Student: Which surface of the target does this binder cover? The target is the transcriptional regulator SlyA from Lachnospiraceae, and the design is a 75-residue minibinder.

Target: MQDTNNQNAPLELGRLIHILSCKMKCQNDCYTILEDSDLTPVQQQLLKFILLESAHKPIFQRDIEEAFQIRRSTVTGIIKLIEQKGYITRTSVESDARLKQLVPTEKAEALRPRIVEHIKKCEAALSAGIPDDKLHVCREVLCQMLDNLAASKCNCTDNKKEA

Starting binder: DDDDEEDEEEFVRLAAEAGIPSSFARSFFRKLNRLAREGNIEELRDLLLIASYSRDESFPAIRFLARRFARVLSR

Here is the predicted structure of the unmutated complex.
């Protein structure tokens, strides 16, 4: 019934995807993993980034600078603070002593279940009331759209310094 | 076990395109594979979920992992 009477057909897919992305980003940015902490929201976002990324790869200060587009000195200050509070350690890499890997401590590792729980709640809310077979098709379609965009390679110039 | 070796090497190749060193990629793949073999499906699912929230450039490698473990996760 709903498929034969598609009231949403006039809405462009790109616009829908953009609005979804913005709402999901807002939901993620408002999430704090430490409710009664003296860590600021930005400091908690950097800690969350380290927890997420370090699960599958080594993380260095430059990864945070690149991901958040924040000045090096600001990132260094936040890293020192979350290290002082016992959430990370900085470990020298054997091949280059100047290169310091950011490694979560056991205190920080204990926070990963909270991140997983938040992700699961967000995903459940996103998929609420949608049959599993439609969600399966949706994942296939979204992945195809990603492949279509990768094939057309964007030739964008980042002019943030020029503005 | 032969399929595991081929899949590990493919993941390592895709991970390299995202800047992930081969030693870390191998360790992560082997951890996921061990969890699957042990029947620890909840932890496997959670680690893949965390990895899927990584930076965009890692997505091809993470999608490979999601497809690799899809049958185990769908049970």
């Amino acid at each position: 019934m709903q498929d034969t009477n598609n009231q949403n057909a006039p809405l462009e897919l790109g616009r829908l995807i953009h609005i979804l992305s913005c709402k999901m980003k807002c939901q993620n940015d408002c999430y704090t993993i430490l409710e009664d902490s003296d860590l600021t929201p930005v400091q908690q976002q950097l800690l969350k980034f380290i927890l997420l990324e370090s699960a599958h790869k080594p993380i260095f200060q430059r990864d945070i600078e690149e991901a958040f587009q924040i000045r090096r000195s600001t990132v260094t200050g936040i890293i020192k603070l979350i290290e002082q509070k016992g959430y990370i350690t900085r470990t020298s890499v054997e091949s280059d002593a100047r290169l310091k890997q950011l490694v979560p401590t056991e205190k920080a590792e204990a926070l990963r279940p909270r991140i997983v729980e938040h992700i699961k709640k967000c995903e459940a809310a996103l998929s609420a009331g949608i049959p599993d077979d439609k969600l399966h098709v949706c994942r296939e379609v979204l992945c195809q759209m990603l492949d279509n965009l990768a094939a057309s390679k964007c030739n964008c110039t980042d002019n943030k310094k020029e503005a | 076990d032969d399929d595991d070796e081929e899949d590990e090497e493919e993941f390592v190749r895709l991970a390299a395109e995202a800047g992930i060193p081969s030693s870390f990629a191998r360790s992560f793949f082997r951890k996921l594979n061990r969890l699957a073999r042990e029947g620890n499906i909840e932890e496997l699912r959670d680690l893949l979920l965390i990895a899927s929230y990584s930076r965009d450039e890692s997505f091809p490698a993470i999608r490979f992992l999601a497809r690799r473990f899809a049958r185990v996760l769908s049970r």

Tutor: It covers the target helix and loop from Phe49 to Pro58, a helical face from Arg112 to Glu123, and a patch around Leu146 and Asp147, where hydrophobic side chains mix with charged ones. All structures and outcomes here are computed, not measured.

Student: Each candidate is built on the best design so far, the incumbent. Does Ile50Leu improve affinity?

Tutor: No, predicted affinity drops. Ile50, in the binder's third helix, rests against target Leu52, Arg112 and Val116. Leucine branches differently and may fit less well in this design, but there is no reliable pose to inspect.

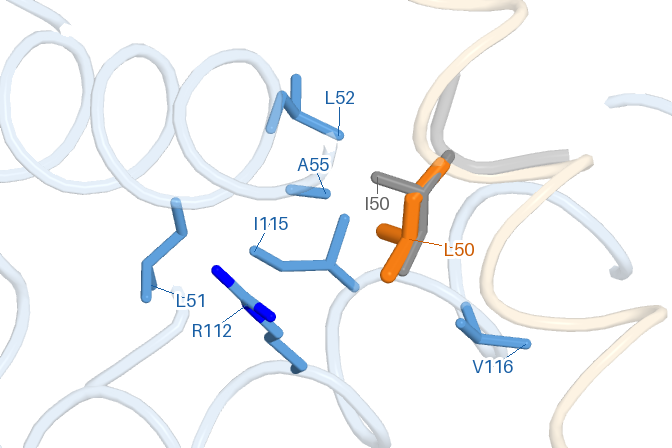
Ile50Leu near target Leu52, Arg112 and Val116, with the old side chain gray, the new one orange and target residues blue. Here and below, any dashes link polar atoms that lie close in one sampled model; the text follows the consensus of the predictions, so the two can differ.

Student: Would binding be better or worse after Arg55Gln?

Tutor: Neither; it is predicted to be similar, so the incumbent stays. In this binder loop, glutamine keeps the packing on target Phe49 and the backbone hydrogen bond to Glu53. It loses salt bridges to target Asp63 and Glu66, perhaps offset by escaping repulsion from Lys57.

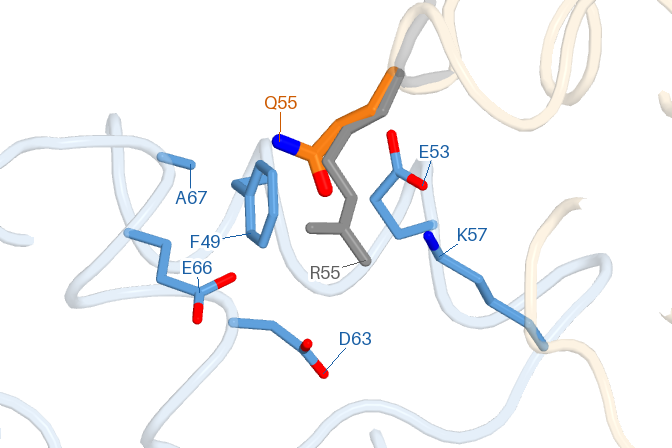
Arg55Gln with target Phe49, Glu53, Lys57, Asp63 and Glu66.

Student: Is Tyr53Phe + Ser54Asp favourable?

Tutor: No, it is predicted to be strongly unfavourable. Binder Tyr53, in helix three, lies against target Ile119 and hydrogen-bonds to Glu123. Phenylalanine lacks that hydroxyl, while aspartate brings negative charge near target Glu53. Either could hurt, and the candidate's placement is uncertain.

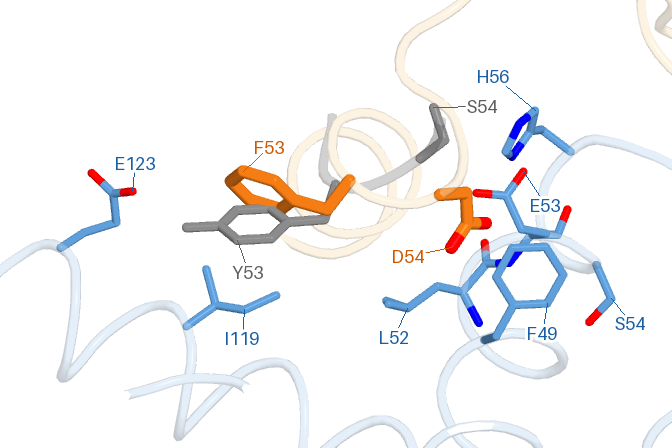
Tyr53Phe + Ser54Asp laid onto the earlier design's pose, with target Glu53, His56, Ile119 and Glu123.

Student: Does Pro21Leu + Tyr53Trp bind more tightly or more loosely?

Tutor: Far more loosely, by prediction. The binder gives up a loop proline that touches target Pro58, along with the hydroxyl that reaches target Glu123. No convincing pose emerges, and the two effects cannot be separated.

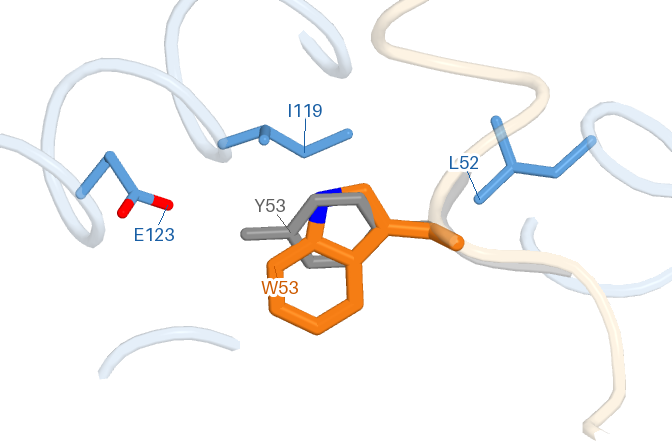
Tyr53Trp with target Leu52, Ile119 and Glu123.

Student: Which binds more strongly, Ser54Val or the incumbent?

Tutor: The incumbent is predicted to. Binder Ser54 only grazes target Glu53 and His56. Valine yields no dependable pose, but this loop position may need something small and polar.

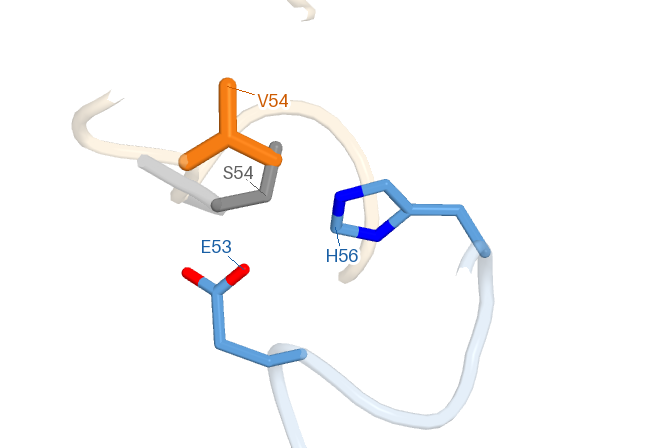
Ser54Val with target Glu53 and His56.

Student: Does Pro21Val + Tyr53Trp bind less well?

Tutor: Yes, less well in the prediction. The contacts with target Pro58 and Glu123 are again at stake, and again the complex is uncertain. Tryptophan is common to both Pro21 candidates, but so is losing proline.

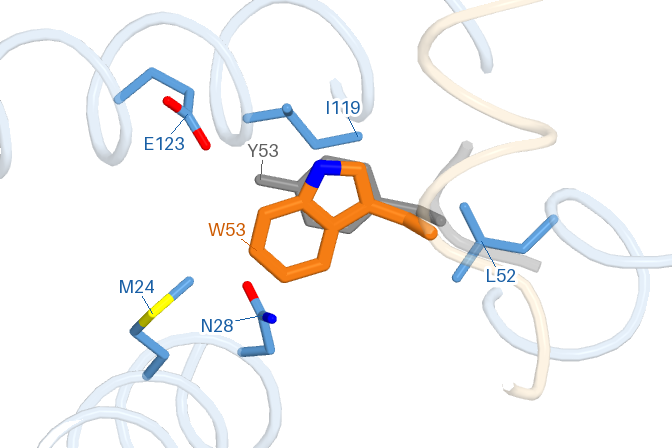
Tyr53Trp with target Met24, Asn28, Leu52, Ile119 and Glu123.

Student: Does Phe11Tyr + Phe24Tyr + Ile50Leu improve affinity?

Tutor: Yes, predicted affinity improves, and this becomes the incumbent. Binder Tyr24, in helix two, hydrogen-bonds to target Gln101, where phenylalanine only packed. Leu50 meets target Arg112, Ile115 and Val116, while Tyr11 makes no lasting contact. Binder Ala51, Ser54 and Ser58 also engage target His56. Since Ile50Leu alone is predicted to hurt, its companions evidently matter, though neither is isolated.

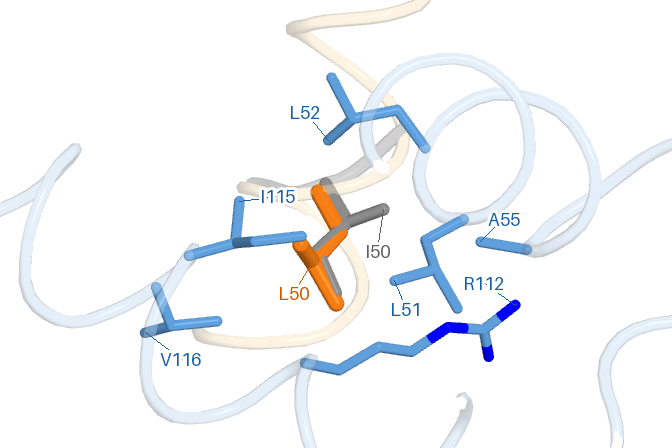
Ile50Leu with target Leu52, Arg112, Ile115 and Val116.

Student: Better or worse after Phe28Leu + Leu50Ala?

Tutor: Much worse, the prediction says. Binder Phe28, in helix two, covers target Ala55 and His56, whereas leucine reaches only His56. Alanine hardly reaches the surface Leu50 occupied, and binder Tyr53 loses its hydrogen bond to target Glu123. Shrinking both side chains probably leaves the interface underpacked.

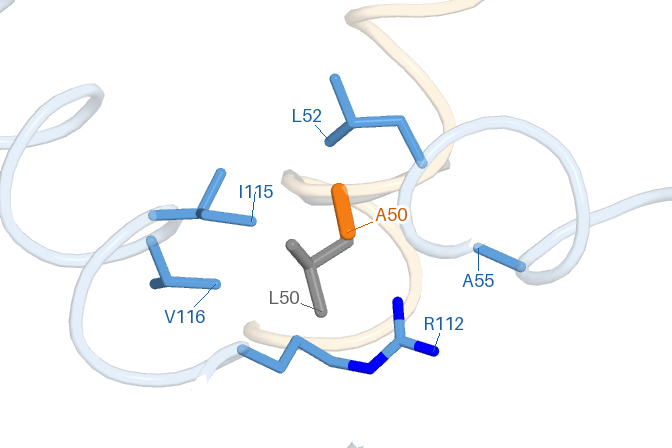
Leu50Ala with target Leu52, Ala55, Arg112, Ile115 and Val116.

Student: Is Tyr53Glu a favourable change?

Tutor: No, it is computed to be very unfavourable. With no trustworthy pose, I can only infer why: glutamate removes the ring lying on target Ile119 and confronts Glu123 with a like charge.

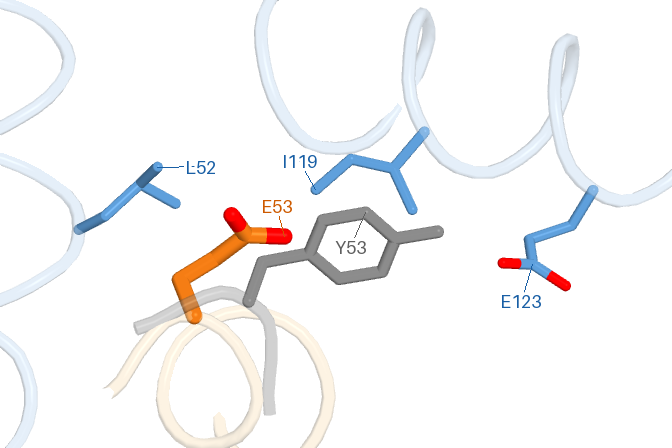
Tyr53Glu laid onto the earlier design's pose, with target Leu52, Ile119 and Glu123.

Student: Is Pro21Ser + Arg55His + Arg63Leu tighter or looser than the incumbent?

Tutor: Looser, as modelled. Serine loses proline's contact with target Pro58. Histidine keeps target Phe49 and the backbone bond to Glu53, but stops packing against Glu53 and Ala67. Leucine, in the binder's fourth helix, gives up target Cys143 and the salt bridge to Asp147. Any of these could contribute.

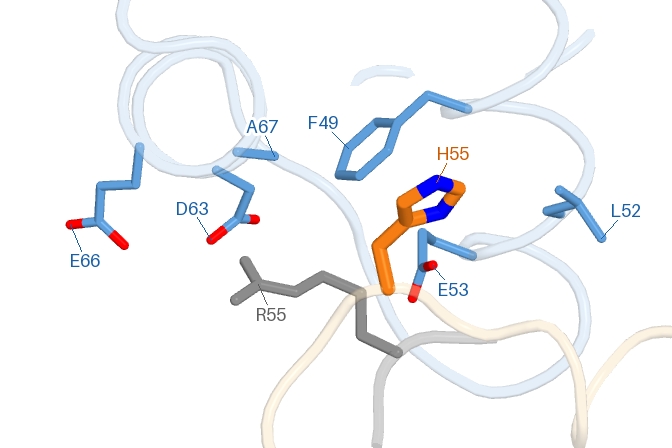
Arg55His with target Phe49, Glu53 and Ala67.

Student: Rank Phe64Ala against the incumbent: which is stronger?

Tutor: The candidate appears stronger in the prediction, and is carried forward. Neither side chain at this helix-four position steadily touches the target, and binder Ser54 and Ser58 actually lose hydrogen bonds to target His56. The contacts do not explain the gain.

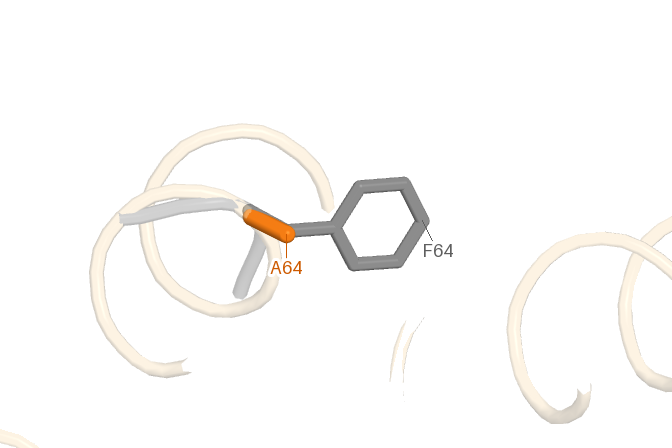
Phe64Ala, with no target residue close enough to draw.

Student: Does Phe28Leu alone bind less well?

Tutor: Yes, it is expected to. Leucine again touches target His56 but misses Ala55, and a new contact from binder Ile62 to that histidine does not compensate. The broad aromatic ring seems to cover this patch better.

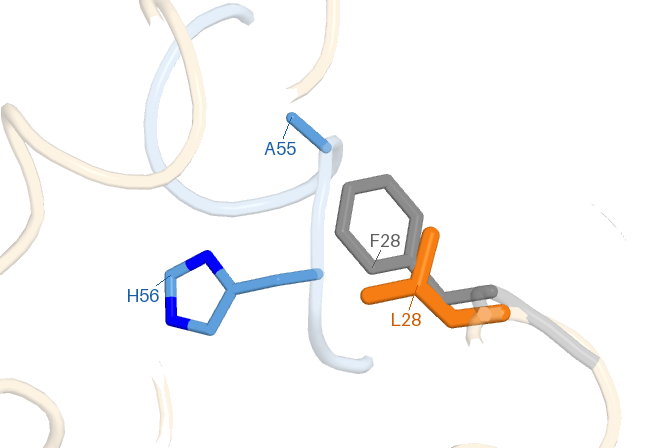
Phe28Leu with target Ala55 and His56.

Student: Does Ile62Lys + Arg68Tyr improve affinity?

Tutor: Yes, computed affinity rises, making this the incumbent. Binder Ile62 only brushed target His56, and neither new helix-four residue holds a target contact. Binder Ser54 gains a hydrogen bond to target Glu53, so the benefit may be indirect, and it cannot be assigned to either mutation.

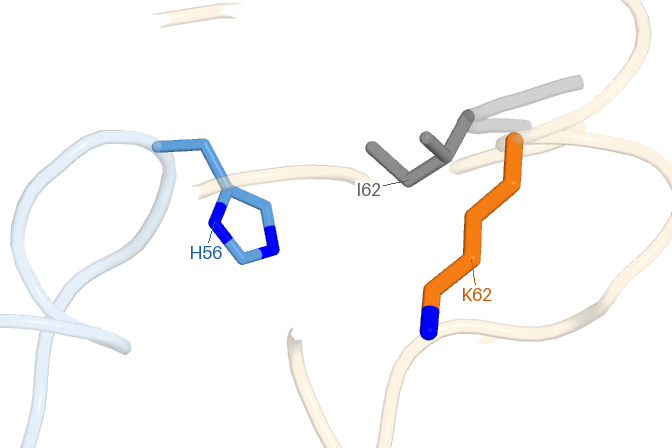
Ile62Lys with target His56.

Student: Would the binder bind better or worse after Asn40Arg + Ser58His?

Tutor: Neither; predicted binding is similar, and the incumbent stays. Both binder loop positions lack stable target contacts before and after, which may explain the tolerance.

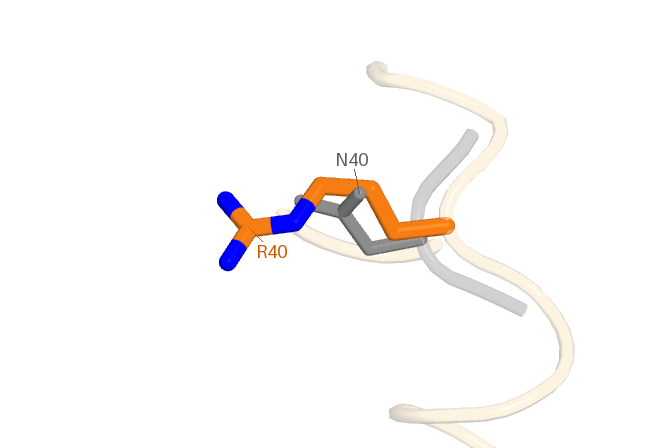
Asn40Arg, with no target residue close enough to draw.

Student: Is Ser54Ile favourable?

Tutor: No, it is predicted to be highly unfavourable. Isoleucine packs against target Leu52, Glu53 and His56 but sacrifices serine's hydrogen bond. Binder Tyr24 also stops packing on target Gln101, as does binder Leu50 on target Ala55. Extra bulk may shift the interface, which would fit the valine result too.

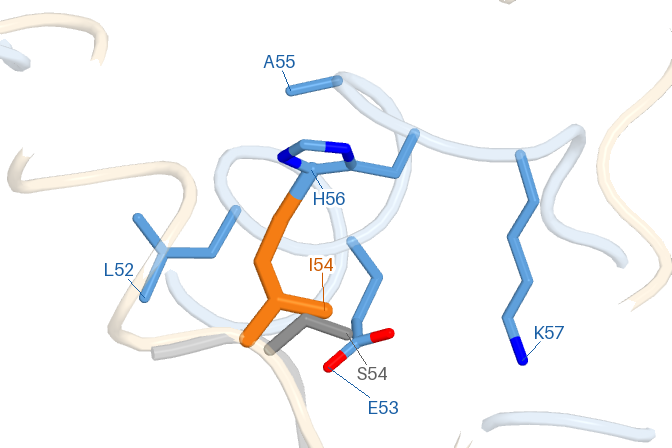
Ser54Ile with target Leu52, Glu53 and His56.

Student: Does Ile20Leu + Leu50Tyr bind more tightly or more loosely?

Tutor: More loosely, according to the prediction. Binder Leu20 keeps the loop's contact with target Lys57. Tyr50 gains a hydrogen bond to the backbone of target Arg112 but leaves Ile115, while binder Pro21 and Tyr24 lose their holds on target Pro58 and Gln101. The larger ring may gain one bond at the expense of others, though it is not tested alone.

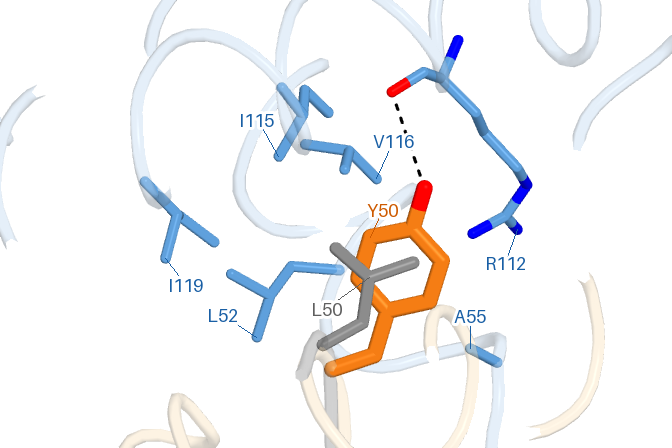
Leu50Tyr with target Leu52, Ala55, Arg112, Ile115 and Val116.

Student: Which is stronger, Ala51Gly + Arg55Lys or the incumbent?

Tutor: The incumbent, by a wide predicted margin. Glycine removes the methyl group touching target His56 and may loosen the binder's third helix. Lysine may not reproduce arginine's hydrogen bond to the backbone of target Ala67. Without a credible pose, both remain guesses.

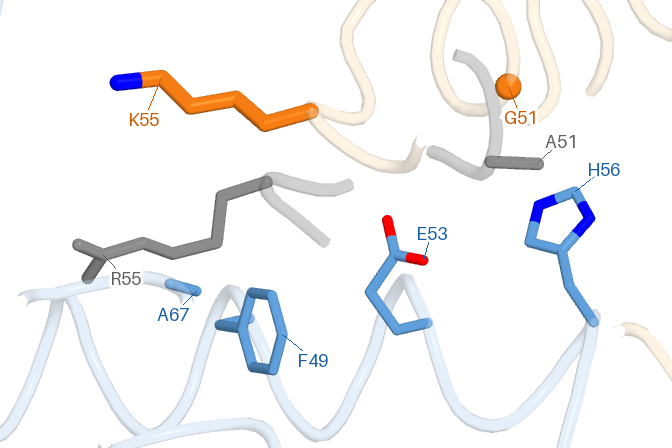
Ala51Gly + Arg55Lys with target Phe49, Glu53, His56 and Ala67.

Student: Which design is best overall?

Tutor: The one carrying Phe11Tyr + Phe24Tyr + Ile50Leu + Ile62Lys + Phe64Ala + Arg68Tyr. It is predicted to bind far better than the start, with a confidently modelled interface.

Final binder: DDDDEEDEEEYVRLAAEAGIPSSYARSFFRKLNRLAREGNIEELRDLLLLASYSRDESFPAKRALARYFARVLSR

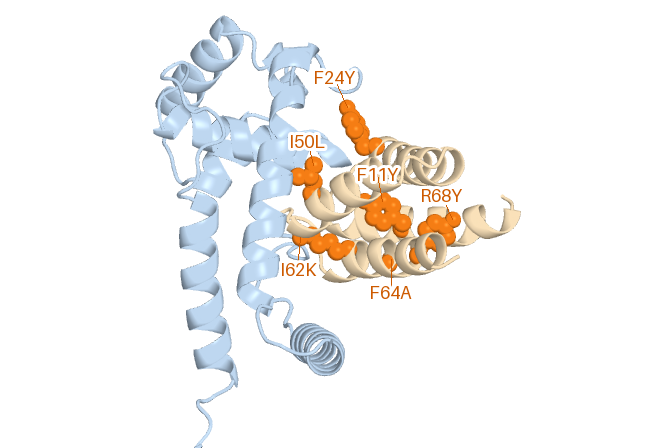
The final complex, with the target pale blue, the binder pale orange and side chains that differ from the start as orange spheres.

Student: So what does this target want from a binder?

Tutor: The predictions favour a medium-sized aliphatic residue at binder position 50, against target Leu52, Ile115 and Val116, supported by aromatic rings. Binder Phe28 covers target Ala55 and His56, while Tyr53 and Tyr24 combine packing with hydrogen bonds to target Glu123 and Gln101.

Around them, the best design keeps binder Pro21 on target Pro58, Ala51 on target His56, and a small, polar Ser54 beside target Glu53. Position 55 holds arginine, though glutamine is predicted to do about as well in the starting design. Binder Asp46 and Arg63 form salt bridges with target Lys120 and Asp147, but their individual worth is untested.

The predictions argue against branched hydrophobic residues at binder position 54, glutamate at 53 and leucine at 28. Less certainly, because the evidence comes from combined mutations, they also disfavour other rings at 53 and much smaller or larger side chains at 50.